Researcher: What surface does the binder cover on this target, a contact-dependent growth inhibition system immunity protein from an unclassified Streptomyces?

Modeller: A patch of loops and neighbouring helices, where charged side chains lie beside aromatic rings and prolines. All structures and binding effects here are computed, from assessments of modelled interfaces, and none is measured.

Researcher: The target sequence is: MNDLELSLEQIEGAPWPAPSDDDTRLVRTAHALRREPIGALDAEGLRLLISQDIGLDMLVPRAVTLLREDPLAEGDHYPGDLLGAVLEVPVDFWTRHRDLAAEVEQIAASVPPEDLFTPLPERIALFRTAVNR

The starting minibinder, 86 residues long, is: MRRYMLSRTARRLMEKSPELKRLAEALMERLGEEEAFRALNEAAHVEEKTYPQEPEEEAYFNALREVFEERGMGELFEEVAEEVER

Each mutant is made from the parent sequence, and replaces it only if predicted to bind better. Is M to H at position 5 an upgrade or a downgrade?

Modeller: A large predicted upgrade, and it is carried forward. The starting design has no reliable placement on the target, whereas H5, in a binder loop, rests against target E74 and hydrogen-bonds to it. Histidine can donate a hydrogen bond to a carboxylate, as methionine cannot, which may help anchor the loop.

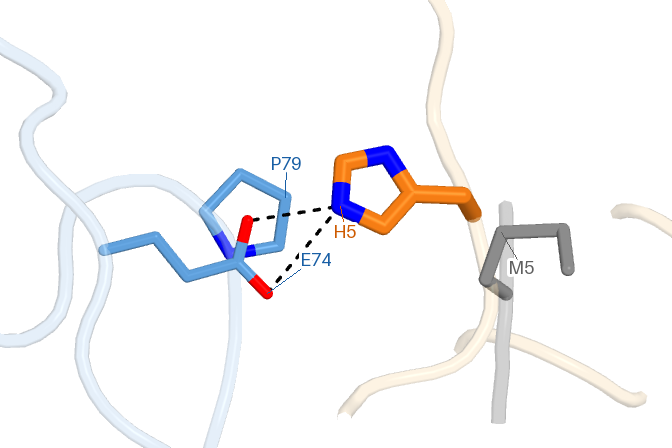
M to H at position 5, with the old side chain gray, the new one orange, and target E74 and P79 blue. Throughout, dashed lines are the polar contacts of just the one model drawn; some don't hold up in repeat predictions, and the text doesn't count them.

Researcher: After R to E at position 38, how well does the binder bind?

Modeller: Less well, the predictions suggest. In helix 3, R38 grazes target F117, while the glutamate grazes target T118. New contacts appear elsewhere, including binder T9 against target D76, so the contacts do not readily explain the decline.

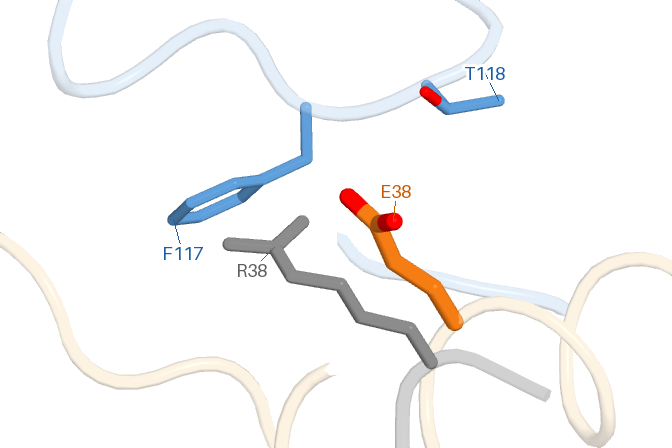
R to E at position 38, with target F117 and T118.

Researcher: Rate Y to R at position 4, H to R at position 5 and S to F at position 7 together: helps, hurts, or neutral?

Modeller: Predicted to hurt. In this loop, Y4 lies against target P79 and F117, but R4 only brushes F117, and R5 loses the hold on target E74. F7 trades serine's hydrogen bond to the target D76 backbone for contact with target Y78, P79 and F117. The binder shifts, and no single swap can be blamed.

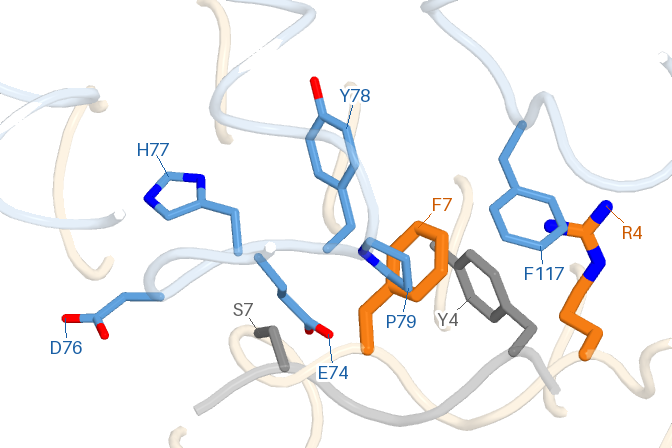
S to F at position 7 and Y to R at position 4, with target D76, H77, P79 and F117.

Researcher: Assume A to M at position 44, E to K at position 48 and E to Q at position 56. Is binding predicted to drop?

Modeller: Yes, steeply, leaving no trustworthy pose. In the parent sequence, A44 and E48 of helix 3 both sit against target H77. E48 also forms a salt bridge with target R47, as E56 of helix 4 does with target R25. Removing those negative charges and enlarging the alanine could each contribute.

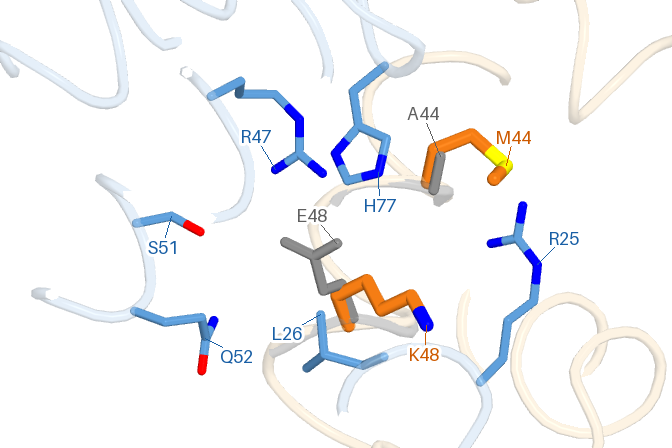
E to K at position 48 and A to M at position 44, overlaid on the earlier pose, with target L26, R47 and H77.

Researcher: Is N to Y at position 41 an upgrade or a downgrade?

Modeller: A large predicted downgrade. N41, in helix 3, lightly touches target H77, Y78 and P79, and with tyrosine the binder cannot be placed with confidence. The bigger ring may be hard to accommodate in this parent sequence.

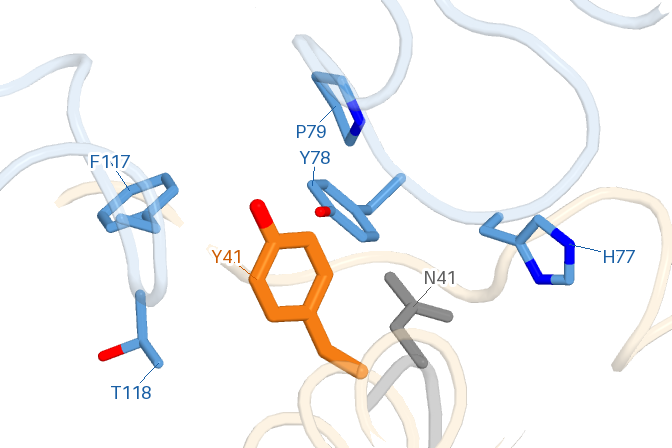
N to Y at position 41, with target H77, Y78 and P79.

Researcher: After Y to W at position 4, how well does it bind?

Modeller: Probably less well, as modelled. Tryptophan keeps the contact with target F117 but loses target P79, and binder S7 and T9 lose hydrogen bonds to the target D76 backbone. The broader ring may nudge the binder's loop out of alignment.

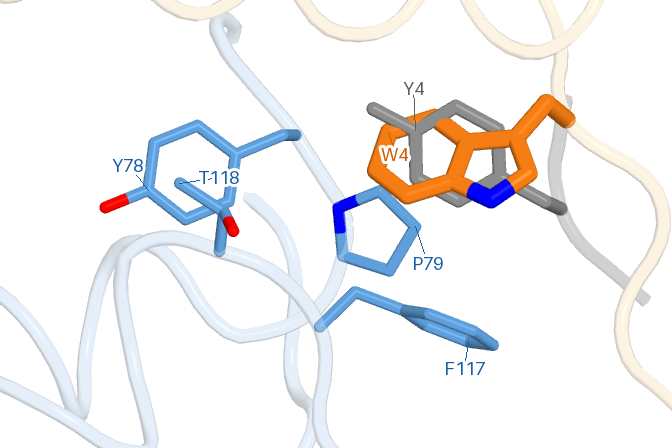
Y to W at position 4, with target P79 and F117.

Researcher: Does R to E at position 8 help, hurt, or make no difference?

Modeller: It hurts predicted binding. R8, in helix 1, forms a salt bridge with target D76. Glutamate stays against D76 and makes a backbone hydrogen bond there, but puts one acid beside another. That mismatch, and the hydrogen bonds to D76 lost by binder S7 and T9, probably outweigh the gains.

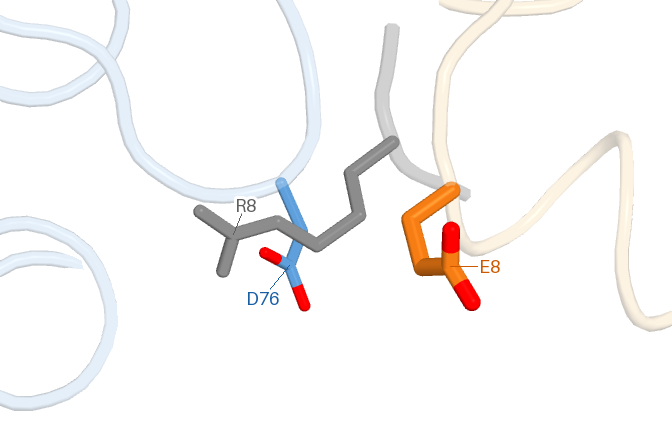
R to E at position 8, with target D76.

Researcher: Assume S to N at position 7. Is binding predicted to drop?

Modeller: Yes, sharply, and no dependable pose remains. S7 tucks against target H77 and hydrogen-bonds to the target D76 backbone. Asparagine is polar too, so the size and reach of the small hydroxyl side chain seem to matter.

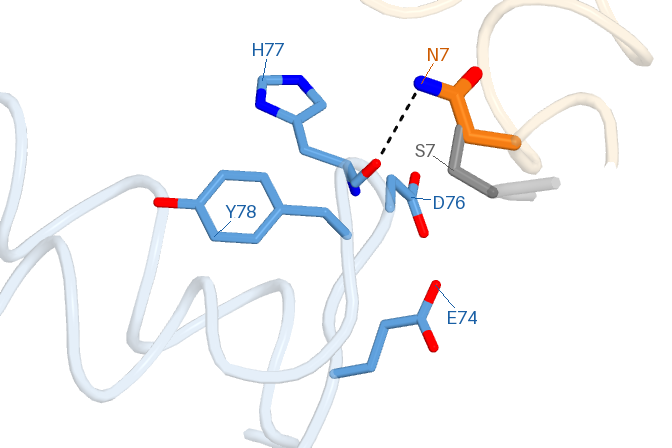
S to N at position 7, with target D76 and H77.

Researcher: Is E to Y at position 42 an upgrade or a downgrade?

Modeller: A predicted upgrade, and it joins the parent sequence. E42, in helix 3, has no lasting contact with the target, while tyrosine lies against target T118 and P119, and binder N41 settles onto target Y78. Aromatic rings pack well on proline, which plausibly explains the gain.

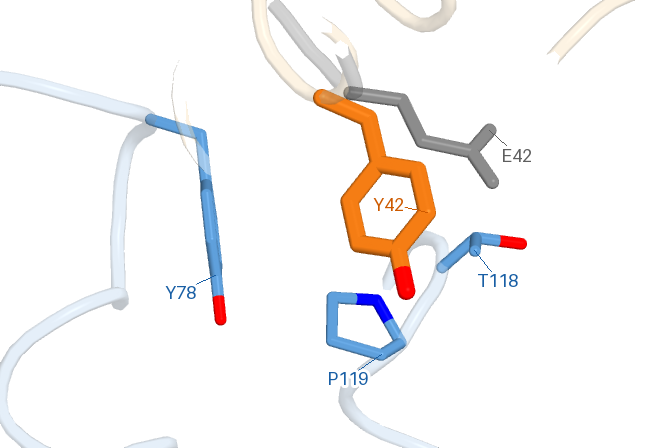
E to Y at position 42, with target Y78, T118 and P119.

Researcher: How well does it bind after R to W at position 71?

Modeller: About as well as before, by prediction, so R71 stays. Neither side chain at this helix 4 position engages the target steadily, and a large ring presumably adds little without a surface to meet.

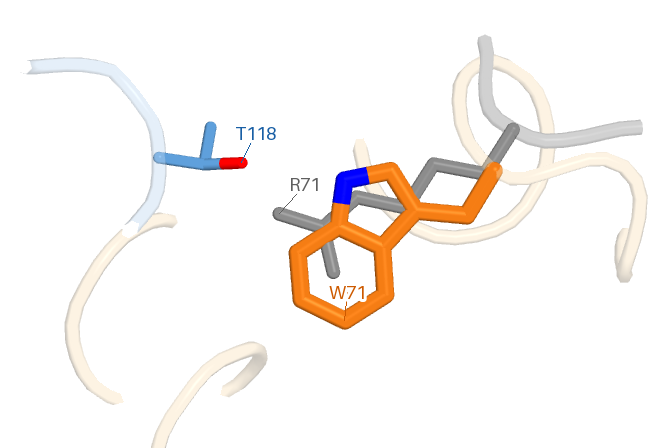
R to W at position 71, with target T118.

Researcher: Rate N to Y at position 41, now with binder Y42 beside it.

Modeller: Predicted to hurt. Asparagine contacts target Y78, and tyrosine reaches target P79 and F117 as well. But the binder moves, so that its H5 no longer rests on target E74 and its E47 loses a salt bridge to target R25. The local gain seems to cost more elsewhere.

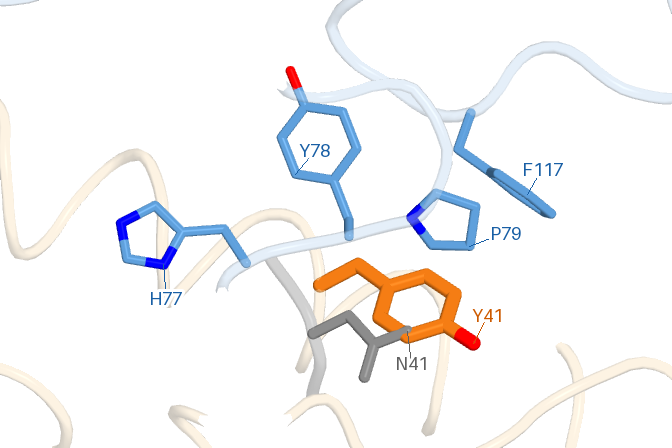
N to Y at position 41, with target Y78, P79 and F117.

Researcher: Suppose S to F at position 7, N to L at position 41 and Q to L at position 53. Is binding expected to fall?

Modeller: Yes, a large fall is predicted, with no convincing placement. S7 hydrogen-bonds to the backbone of target D76 and H77, N41 meets target Y78, and Q53, in a loop, meets target T24. Losing the serine hydroxyl is a plausible cause, though this mutant does not isolate it.

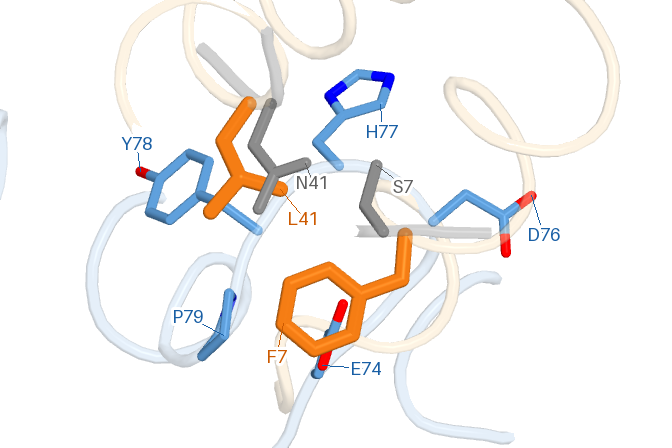
S to F at position 7 and N to L at position 41, overlaid on the earlier pose, with target D76, H77 and Y78.

Researcher: Take E to P at position 34, A to V at position 44 and E to K at position 48. Upgrade or downgrade?

Modeller: A large predicted downgrade, and the pose becomes uncertain. All are in helix 3. Proline could distort the helix where E34 skims target F117, valine could crowd target H77, and lysine would face target R47 with a like charge. Their effects cannot be separated.

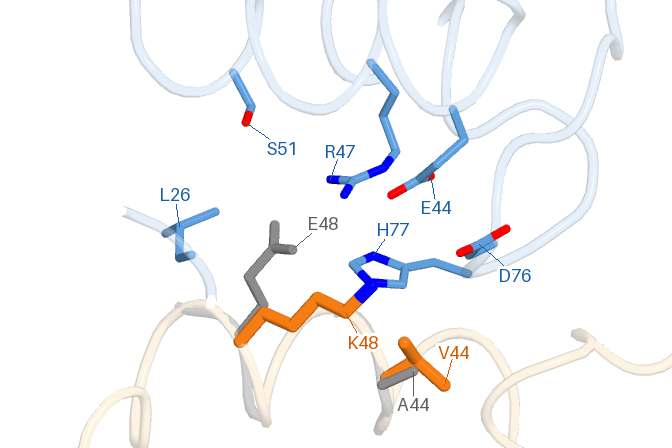
E to K at position 48 and A to V at position 44, overlaid on the earlier pose, with target L26, R47 and H77.

Researcher: After R to F at position 38, how well does it bind?

Modeller: Far less well, the predictions say, with no reliable pose. In this parent sequence R38 lies against target F117. Pairing aromatic rings might look attractive, but as glutamate also does worse here, arginine's flexible reach or positive charge may be what counts.

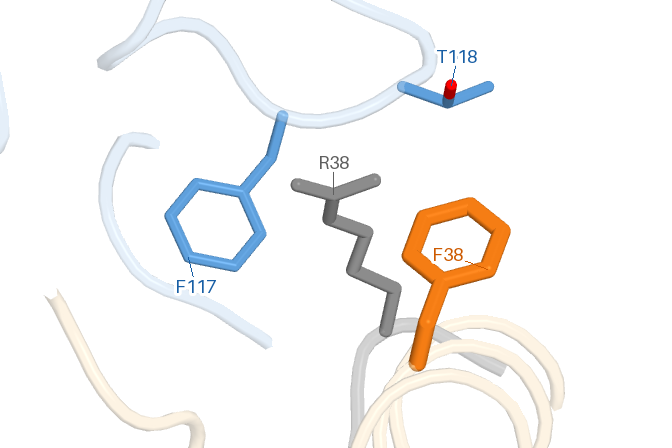
R to F at position 38, with target F117 and T118.

Researcher: Rate K to R at position 21: helps, hurts, or neutral?

Modeller: It helps predicted binding and is kept. Neither residue, in helix 2, makes a steady contact with the target. The only new feature is binder R12 approaching the similarly charged target R25, so the contacts do not explain the gain.

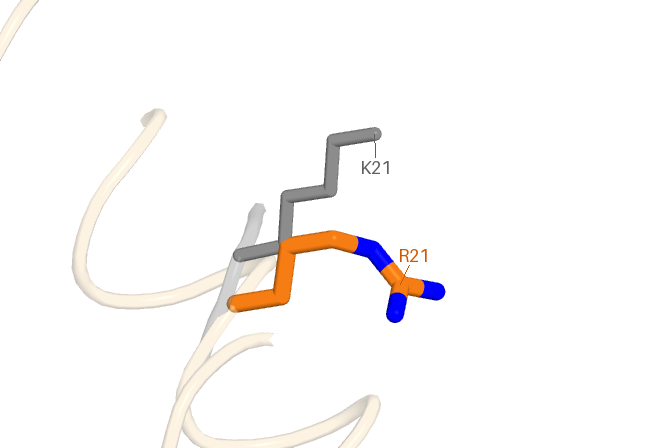
K to R at position 21, with no target residue near enough to draw.

Researcher: Assume N to Y at position 41 with binder R21 in place. Is binding predicted to drop?

Modeller: Yes, by a lot. N41 rests against target Y78, whereas the tyrosine mutant has no well-defined position on the target. Binder R21 apparently does nothing to make the ring easier to fit.

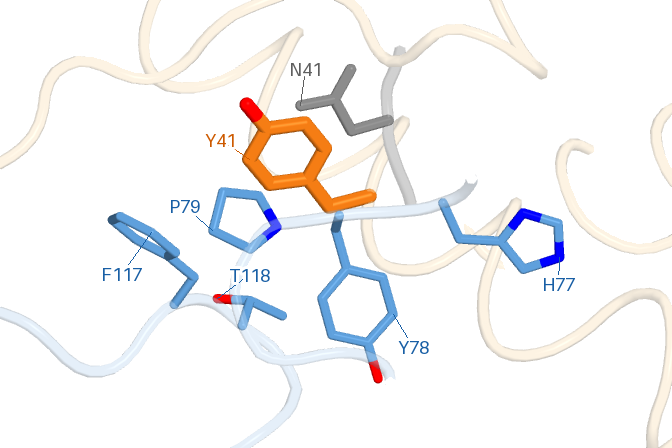
N to Y at position 41, with target H77, Y78, P79 and F117.

Researcher: Is S to L at position 7 an upgrade or a downgrade?

Modeller: A large computed downgrade, without a credible pose. Leucine's side chain cannot replace serine's hydrogen bonds to the backbone of target D76 and H77, and its bulk may hold the binder and target loops apart.

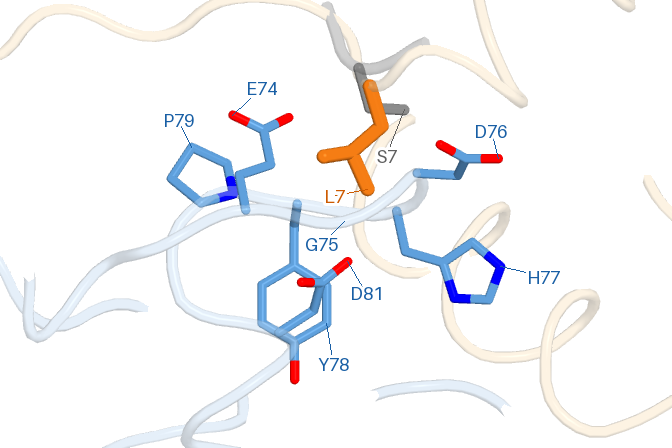
S to L at position 7, overlaid on the earlier pose, with target D76 and H77.

Researcher: After N to Y at position 41, E to M at position 47 and E to A at position 66, how well does it bind?

Modeller: Probably better, as modelled, and all three swaps are kept. Y41 extends the contact with target Y78 to P79 and F117, and binder T9 gains a hydrogen bond and packing with target H77, though S7 loses its bond to target D76. In helix 3, E47 grazes target R25 and M47 has no steady contact; position 66, in helix 4, has none before or after. Since Y41 alone does worse, one or both companion swaps seem to make it acceptable, but the contacts do not show how.

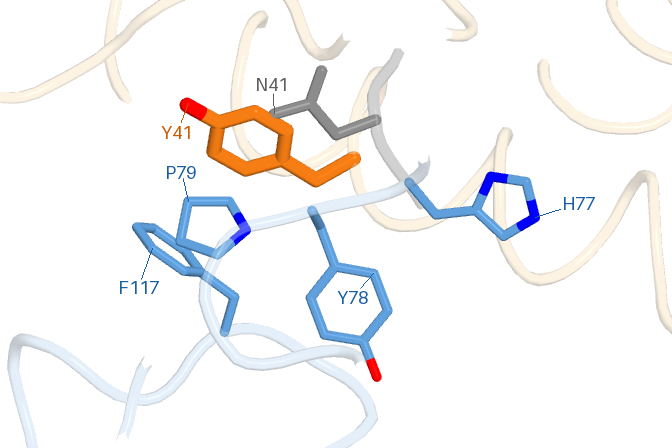
N to Y at position 41, with target H77, Y78, P79 and F117.

Researcher: Rate S to T at position 7.

Modeller: Neutral in the predictions, so serine stays. Threonine keeps the packing on target H77 and the hydrogen bond to its backbone, and adds one to the target D76 backbone, while binder R38 loses its bond to target E114. A small hydroxyl side chain appears to be what this spot needs.

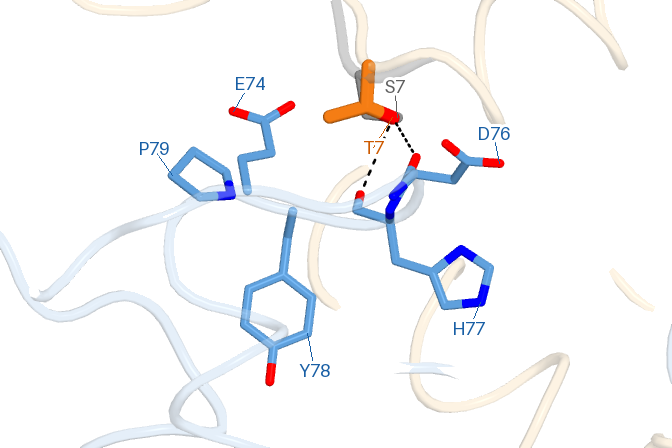
S to T at position 7, with target D76 and H77.

Researcher: Which design is best overall?

Modeller: The one carrying H5, R21, Y41, Y42, M47 and A66. It has a confidently modelled interface and is predicted to bind far better than the start. Its sequence is: MRRYHLSRTARRLMEKSPELRRLAEALMERLGEEEAFRALYYAAHVMEKTYPQEPEEEAYFNALRAVFEERGMGELFEEVAEEVER

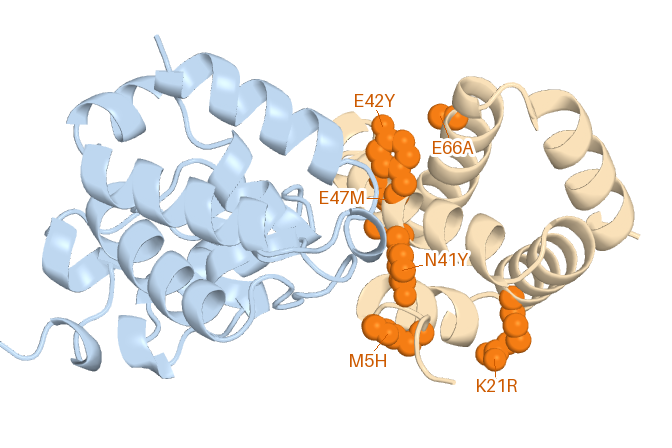
The whole final complex, with the target pale blue, the binder pale orange, and side chains that differ from the start as orange spheres.

Researcher: What does this target want from a binder?

Modeller: The predictions favor a close polar fit along the target loop from E74 to H77. That means histidine at binder position 5 for target E74, serine or threonine at 7 for the loop's backbone, and arginine at 8 for target D76, with binder T9 adding hydrogen bonds.

They also favor tyrosine at 4 and arginine at 38 against target F117, and tyrosine at 42 on target T118 and P119. Tyrosine at 41 covers target Y78, P79 and F117, but is favored only in the mutant that also has M47 and A66. The best design keeps a small alanine at 44 against target H77 and a glutamate at 48 paired with target R47, though neither is changed alone. Arginine at 21 is favored for reasons the contacts leave open.

The predictions argue against asparagine or bulky hydrophobic residues at 7, glutamate at 8 or 38, phenylalanine at 38, tryptophan at 4, and tyrosine at 41 on its own.